Biochemist: The target is the DNA-invertase Hin from Bacillota, possibly a single domain of it: MSKIGYIRVSTEHQETARQQEIMCDYQVDRIFSEKLSGANTDRPQFRAMLDYVREGDTLYVESISRLGRSTKDLLNIIDTLTEKGVCLCQ

The starting binder is an antibody Fv: VH: QVQLQQSDAELVKPGASVKISCKASGYDFGQFGMHWAKQKPEQGLEWIGYIIIELGLAKYNEKFKGKATLTADKSSSTAYMQLNSLTSEDSAVYFCKRSYRDHWGQGTTLTVSS VL: DIQMTQSPASLSVSVGETVTITCRASENINNRLAWYQQKQGKSPQLLVYAASKLADGVPSRFSGSGSGTQYSLKINSLQSEDFGSYYCQHAYKLPQTFGGGTRLEIK

The predicted pose of the binder on its target:
Amino acid sequence: MSKIGYIRVSTEHQETARQQEIMCDYQVDRIFSEKLSGANTDRPQFRAMLDYVREGDTLYVESISRLGRSTKDLLNIIDTLTEKGVCLCQ
Amino acid sequence: QVQLQQSDAELVKPGASVKISCKASGYDFGQFGMHWAKQKPEQGLEWIGYIIIELGLAKYNEKFKGKATLTADKSSSTAYMQLNSLTSEDSAVYFCKRSYRDHWGQGTTLTVSS
Amino acid sequence: DIQMTQSPASLSVSVGETVTITCRASENINNRLAWYQQKQGKSPQLLVYAASKLADGVPSRFSGSGSGTQYSLKINSLQSEDFGSYYCQHAYKLPQTFGGGTRLEIK
């Protein structure tokens, strides 16, 4: 059972200090960090994270509602995590 | 293969500071946390704190706040622990440990002697 | 802070015997418990994680069990290389804490 973090960063500006404190308080074991640019919408780290997580793991994200590009995309992501037995937390 | 290589044993005087290093190899250093622990001879282990390498953000056992400072340098894949205002109570073996599947460094012996 | 009460503090046993070491948490730690073996002069090595999952390369004579506040490490058919110290540790919330340790000596 591992605690996995997924974060998205745009350039040097990172999550707020509060969000960073929450990640540290969760004692995440591994962090997948996505670098976002205006031209690139590919999420290779998110895909790697989905392949990495296993039954009993807890996935921490900064915002559940922003995980998907659309409501349908978000529901598919949640279904995938549920089928793997992964707990999704914010 | 994952390896954590710690710096050599230190002999220092009371009141000094020391910086122990923990160099990582065999994995993506920035994606994991690093824990530090203290072990005195013939005694148990104490958890000092933990740093999220990606964020450079640390949390400490209250007992070690002000005593220990955890940092990391992603470019050299090295985690550091600085211990300040050393006393004989700080004489111990100090370990670094990766946050996932618990790979440990070999330990660094610190002797504080007047 | 969560207190981890480990027992026994020491044990003297013969090769081939079965040993059980216990660890009690002062509150529920939700299976966030690890067991370590430490041989003299060496760093600790992970035996069990998540209360019951064996780490890679650990012999099947080791097993972990328990839930809530009560956890155990069992060593079946003890071998001479199993002597040393054993520690439990929780990783449920900050600060993480270790049990006081068990020194296992071979007769």

Where do they meet?

Structural biologist: Along a target helix spanning Gln20 to Asp25, the following loop, and a strand from Arg30 to Ser33. All structures and outcomes here are computed, not measured, and real binding may differ. H: and L: mark the binder's heavy and light chains, numbered sequentially; target residues have no prefix.

Biochemist: In round one, would H:glutamine 31 to tryptophan with H:leucine 55 to threonine change binding?

Structural biologist: Yes, it is predicted to weaken. H:Gln31 in CDR-H1 hydrogen-bonds to Arg30 and Gln45, while H:Leu55 in CDR-H2 rests against Gln20. The variant cannot be placed reliably, and neither mutation can be blamed alone.

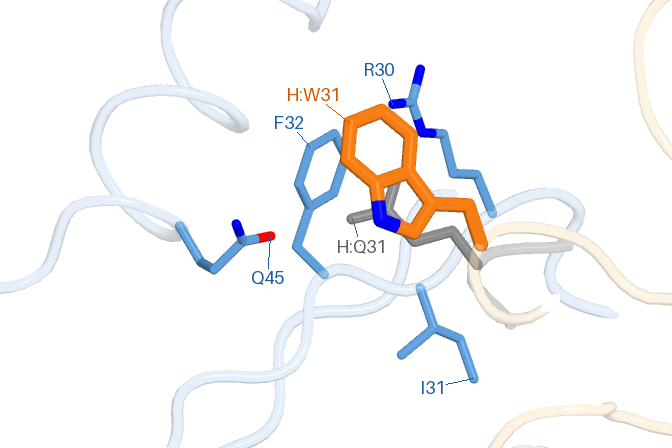
H:glutamine 31 to tryptophan is overlaid on the earlier pose near Arg30 and Gln45, with the old side chain gray, the new orange and target residues blue. Dashes in these pictures mark polar contacts in a single prediction; some don't hold up in repeat predictions, and the text doesn't count them.

Biochemist: Would H:serine 99 to histidine make a stronger or weaker candidate?

Structural biologist: Much stronger, by prediction, and it becomes the baseline. In CDR-H3, serine touches Asp29 and bonds to its backbone. Histidine hydrogen-bonds to the Asp29 side chain and Gln27 backbone, so its longer reach probably helps. H:Tyr100 also gains a bond to Ser2, though H:Gln31 loses its bond to Gln45.

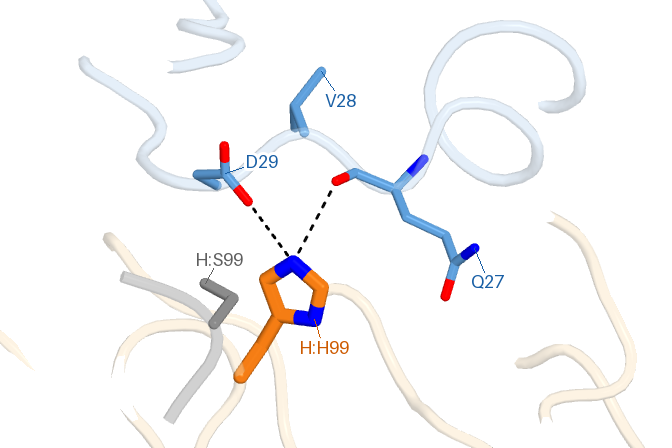
H:serine 99 to histidine is shown with Gln27, Val28 and Asp29.

Biochemist: Does H:leucine 57 to tryptophan retain, exceed or fall short of the baseline's binding?

Structural biologist: It is expected to fall far short. This CDR-H2 leucine lies against Gln20, Glu21 and Cys24 on the helix. Tryptophan may be too bulky there, though the variant has no dependable pose to confirm that.

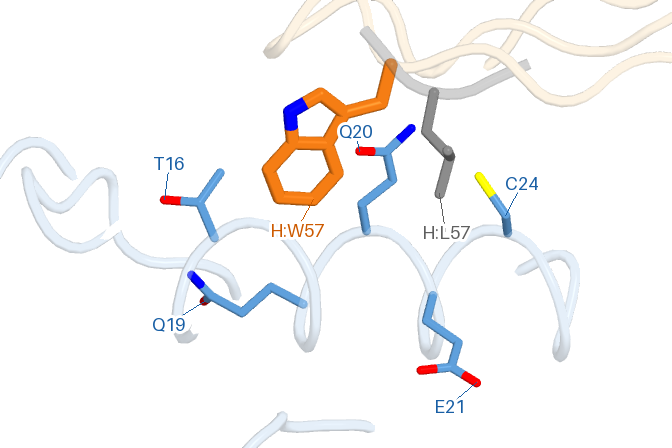
H:leucine 57 to tryptophan is shown with Gln20, Glu21 and Cys24.

Biochemist: Does H:isoleucine 52 to leucine with H:leucine 55 to phenylalanine raise, lower or preserve binding?

Structural biologist: The pair raises predicted binding, and both join the baseline. H:Ile52 touches only Cys24, whereas leucine also reaches Met23 and Ile31. H:Phe55 keeps the Gln20 contact and adds Ile7, Val9 and Ile31. Burying more nonpolar surface plausibly helps, but the contributions cannot be separated.

The pose also shifts. H:Gly33 pairs with Asp29 backbone to backbone, H:Gln31 regains Gln45, and H:Tyr50 moves its hydrogen bond from the backbone of Cys24 to that of Val28. Bonds from H:Glu54 to Ser33 and H:His99 to Gln27 disappear.

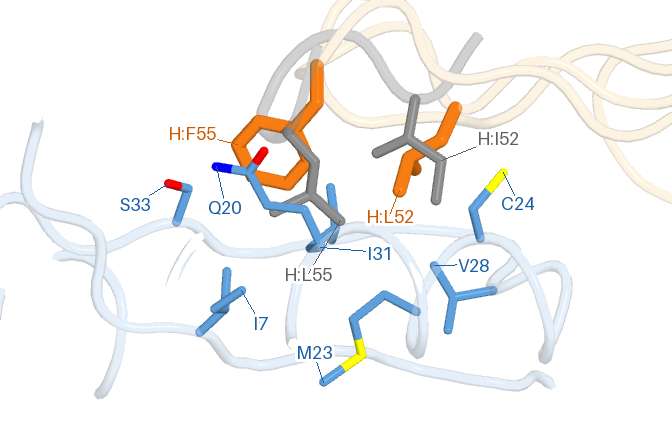
H:isoleucine 52 to leucine and H:leucine 55 to phenylalanine are shown with Ile7, Gln20, Met23, Cys24 and Ile31.

Biochemist: Would H:leucine 57 to threonine bind any differently?

Structural biologist: Yes, more weakly in the model. Threonine keeps Cys24 but loses Gln20 and Glu21, and nearby H:Leu52 and H:Glu54 lose some packing. It seems too short to cover this helix face.

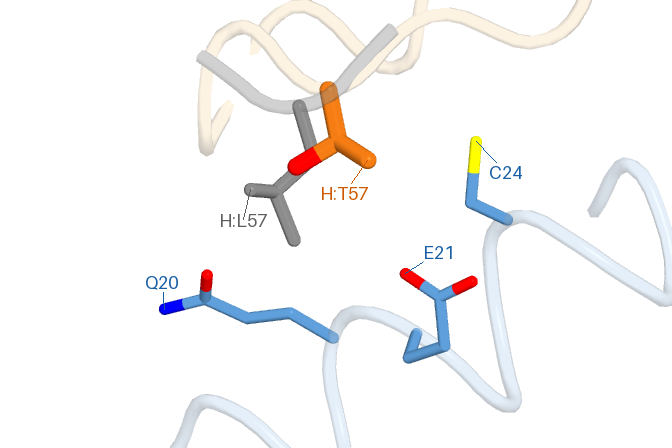
H:leucine 57 to threonine is shown with Gln20, Glu21 and Cys24.

Biochemist: Is H:glycine 33 to methionine with L:lysine 53 to glutamine a stronger or weaker candidate?

Structural biologist: Much weaker, the prediction suggests. H:Gly33 sits at the Asp29 backbone, while L:Lys53 in CDR-L2 only grazes Glu55. No trustworthy pose emerges. Methionine could crowd the backbone pairing, but this round does not isolate it.

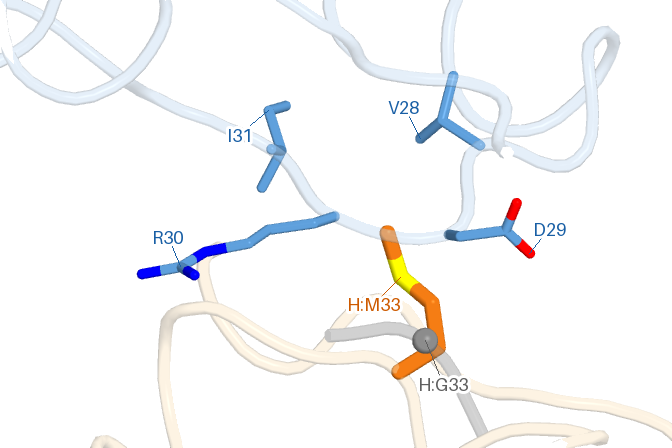
H:glycine 33 to methionine is shown with Val28, Asp29, Arg30 and Ile31.

Biochemist: Does H:phenylalanine 32 to methionine match, exceed or fall short of the baseline?

Structural biologist: Its computed binding falls short. The CDR-H1 ring leans on Arg30. Methionine keeps that contact and adds Asp29, and H:Asp28 gains a salt bridge to Arg30, although H:Glu54 leaves Ser33. These contacts do not readily explain the decline.

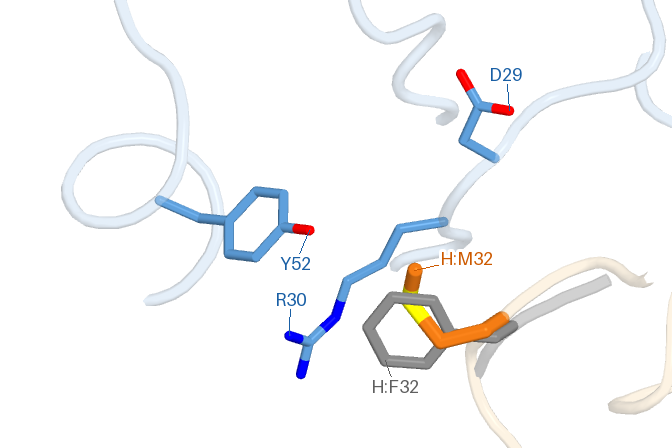
H:phenylalanine 32 to methionine is shown with Asp29, Arg30 and Tyr52.

Biochemist: Does H:glutamine 31 to asparagine raise, lower or preserve binding?

Structural biologist: It sharply lowers predicted binding. Backbone pairing with Ile31 survives, but the Arg30 and Gln45 contacts vanish, as does H:Glu54's packing against Ser33. The same amide, one methylene shorter, apparently cannot reach its partners.

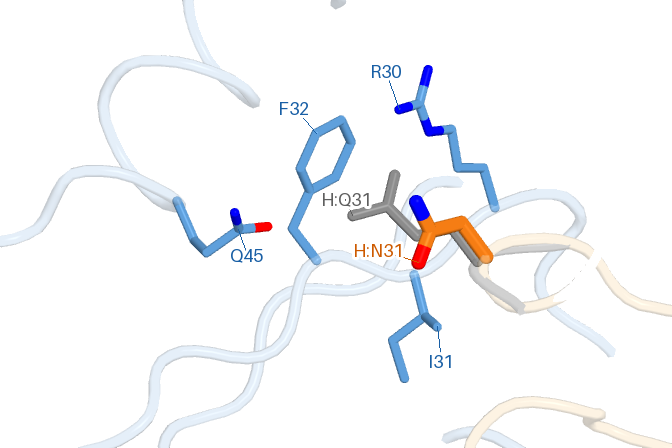
H:glutamine 31 to asparagine is shown with Arg30, Ile31 and Gln45.

Biochemist: Would H:phenylalanine 55 to leucine with H:tyrosine 100 to arginine alter binding?

Structural biologist: Yes, it is expected to be far weaker. In the baseline, H:Phe55 covers the patch around Ile7, and H:Tyr100 touches Met1 and bonds to its backbone. The variant's placement is uncertain, and losing either ring could matter.

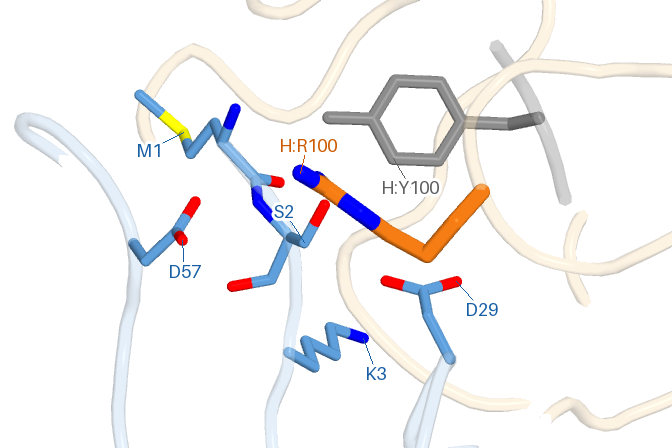
H:tyrosine 100 to arginine is overlaid on the earlier pose near Met1, Ser2, Lys3 and Asp29.

Biochemist: Would H:leucine 52 to lysine be stronger or weaker?

Structural biologist: Far weaker, as modelled. Leucine nestles among Met23, Cys24 and Ile31. Lysine yields no reliable pose, probably because burying a charge among nonpolar groups is costly.

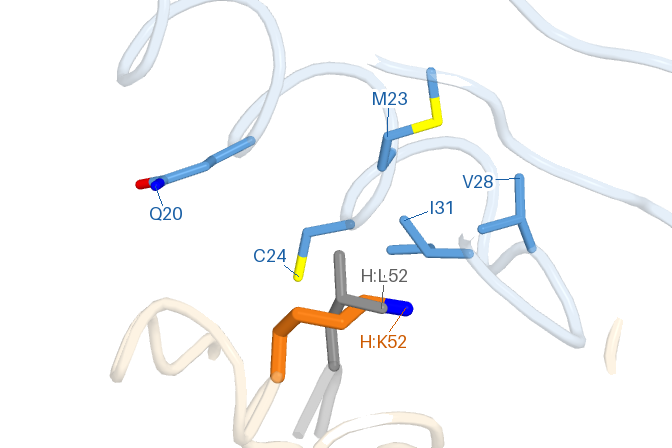
H:leucine 52 to lysine is shown with Met23, Cys24 and Ile31.

Biochemist: How does H:leucine 57 to arginine measure up to the baseline?

Structural biologist: It falls short in predicted binding. Arginine still touches Gln20 and Cys24, adding a hydrogen bond to Gln20 and a salt bridge with Glu21, while H:Glu54 loses Ser33. The polar bonds may not repay the cost of shedding water and ordering a flexible chain.

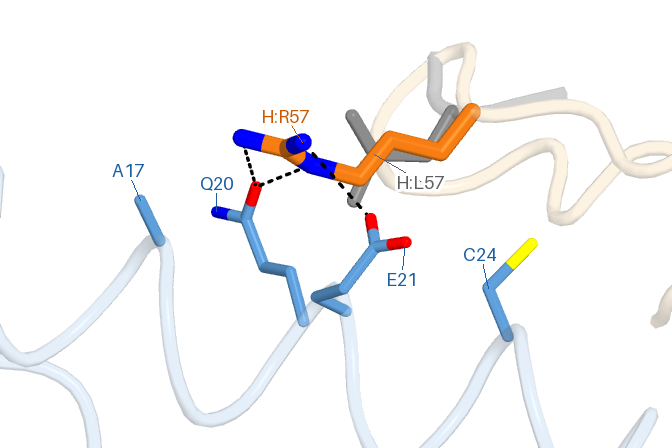
H:leucine 57 to arginine is shown with Gln20, Glu21 and Cys24.

Biochemist: Does H:histidine 99 to arginine raise, lower or preserve binding?

Structural biologist: It roughly preserves modelled binding, so histidine stays. Histidine here bonds to Ser2 and touches Asp29; arginine instead forms a salt bridge with Asp29. Nearby, H:Tyr100 trades its bond to Met1 for one to Tyr52. The exchanges seem to balance.

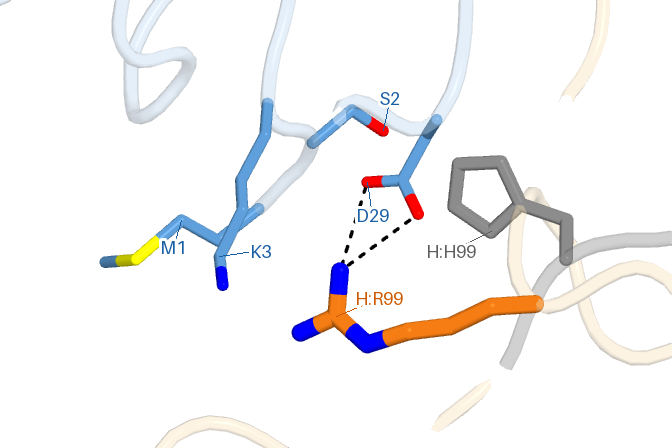
H:histidine 99 to arginine is shown with Met1, Ser2 and Asp29.

Biochemist: Would L:arginine 32 to tryptophan bind any differently?

Structural biologist: Yes, more strongly by prediction, and it enters the baseline. In CDR-L1, arginine touches Met1 and hydrogen-bonds to Thr58. Tryptophan spreads across Met1, Ser2 and Lys3, and a broad neutral ring plausibly suits the neighborhood of Lys3 better than another positive charge. Gln27 also gains backbone-mediated bonds with L:Tyr92 and L:Leu94 while losing its bond to L:Gln96.

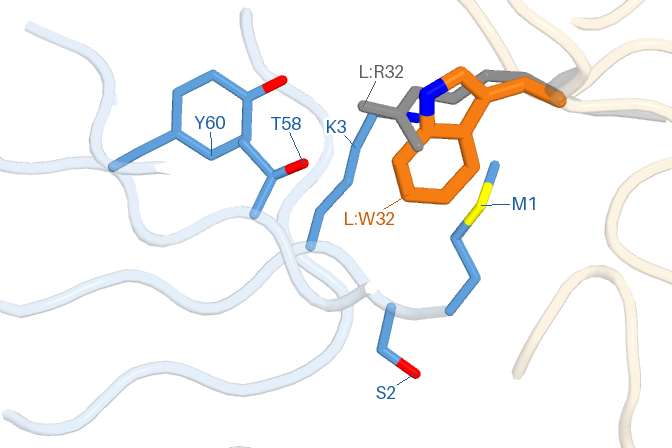
L:arginine 32 to tryptophan is shown with Met1, Ser2, Lys3 and Thr58.

Biochemist: Is L:lysine 93 to arginine with L:leucine 94 to glutamine stronger or weaker?

Structural biologist: Neither; predicted binding seems equivalent, and the baseline stands. In CDR-L3, either residue at L:93 merely brushes the target. L:Gln94 gives up leucine's packing against Gln27 for bonds to the Cys24 and Asp25 backbones, possibly an even trade.

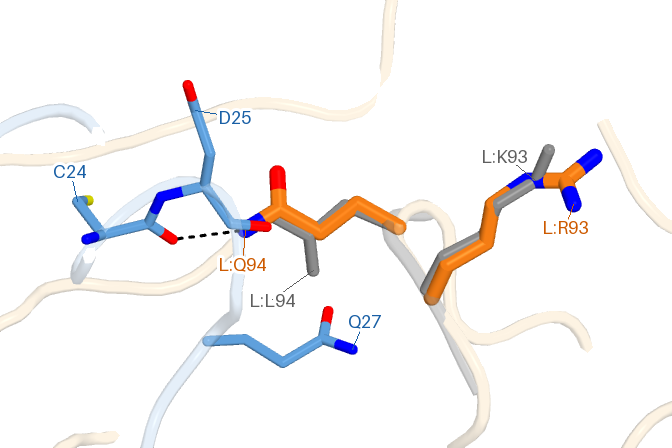
L:lysine 93 to arginine and L:leucine 94 to glutamine are shown with Cys24, Asp25 and Gln27.

Biochemist: Does H:tyrosine 50 to phenylalanine with H:arginine 101 to histidine retain, exceed or fall short of baseline binding?

Structural biologist: It is computed to fall short. Phenylalanine still contacts Cys24 and Gln27 but lacks the hydroxyl that bonds to the Val28 backbone. H:His101 bonds to the Met1 backbone where arginine bonds to Ser2, and H:His99 loses Ser2 too. Either mutation could be responsible.

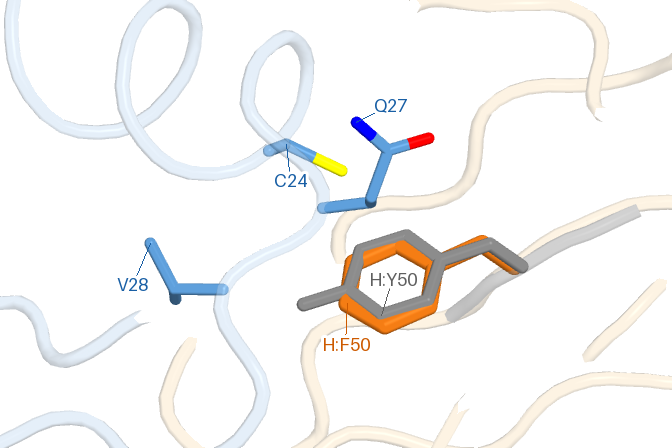
H:tyrosine 50 to phenylalanine is shown with Cys24, Gln27 and Val28.

Biochemist: Which design comes out best overall?

Structural biologist: The one carrying H:Leu52, H:Phe55, H:His99 and L:Trp32. It has a confidently modelled interface and is predicted to bind far better than the start: VH: QVQLQQSDAELVKPGASVKISCKASGYDFGQFGMHWAKQKPEQGLEWIGYILIEFGLAKYNEKFKGKATLTADKSSSTAYMQLNSLTSEDSAVYFCKRHYRDHWGQGTTLTVSS VL: DIQMTQSPASLSVSVGETVTITCRASENINNWLAWYQQKQGKSPQLLVYAASKLADGVPSRFSGSGSGTQYSLKINSLQSEDFGSYYCQHAYKLPQTFGGGTRLEIK

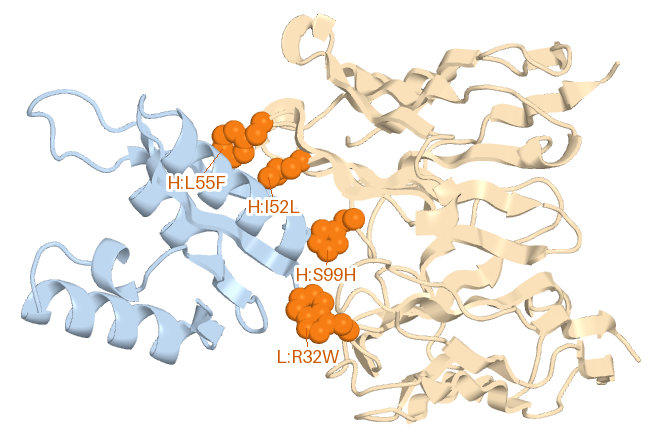
The final complex shows the target in pale blue, the binder in pale orange and the mutated side chains as orange spheres.

Biochemist: So what does this target want from a binder?

Structural biologist: The predictions favor nonpolar CDR-H2 side chains against the helix and strands: leucine at H:52 together with phenylalanine at H:55, and a medium-sized leucine at H:57. Around them, they favor glutamine's reach at H:31, phenylalanine at H:32, histidine or arginine at H:99 beside Asp29, and tryptophan at L:32 over the target's N-terminus. H:Gly33, H:Tyr50, H:Tyr100 and H:Arg101 look worth keeping, while L:93 and L:94 seem tolerant, though that evidence comes only from paired mutations.

They disfavor lysine at H:52, a shorter amide at H:31, and bulky, small polar or positively charged replacements at H:57, even when these add polar bonds.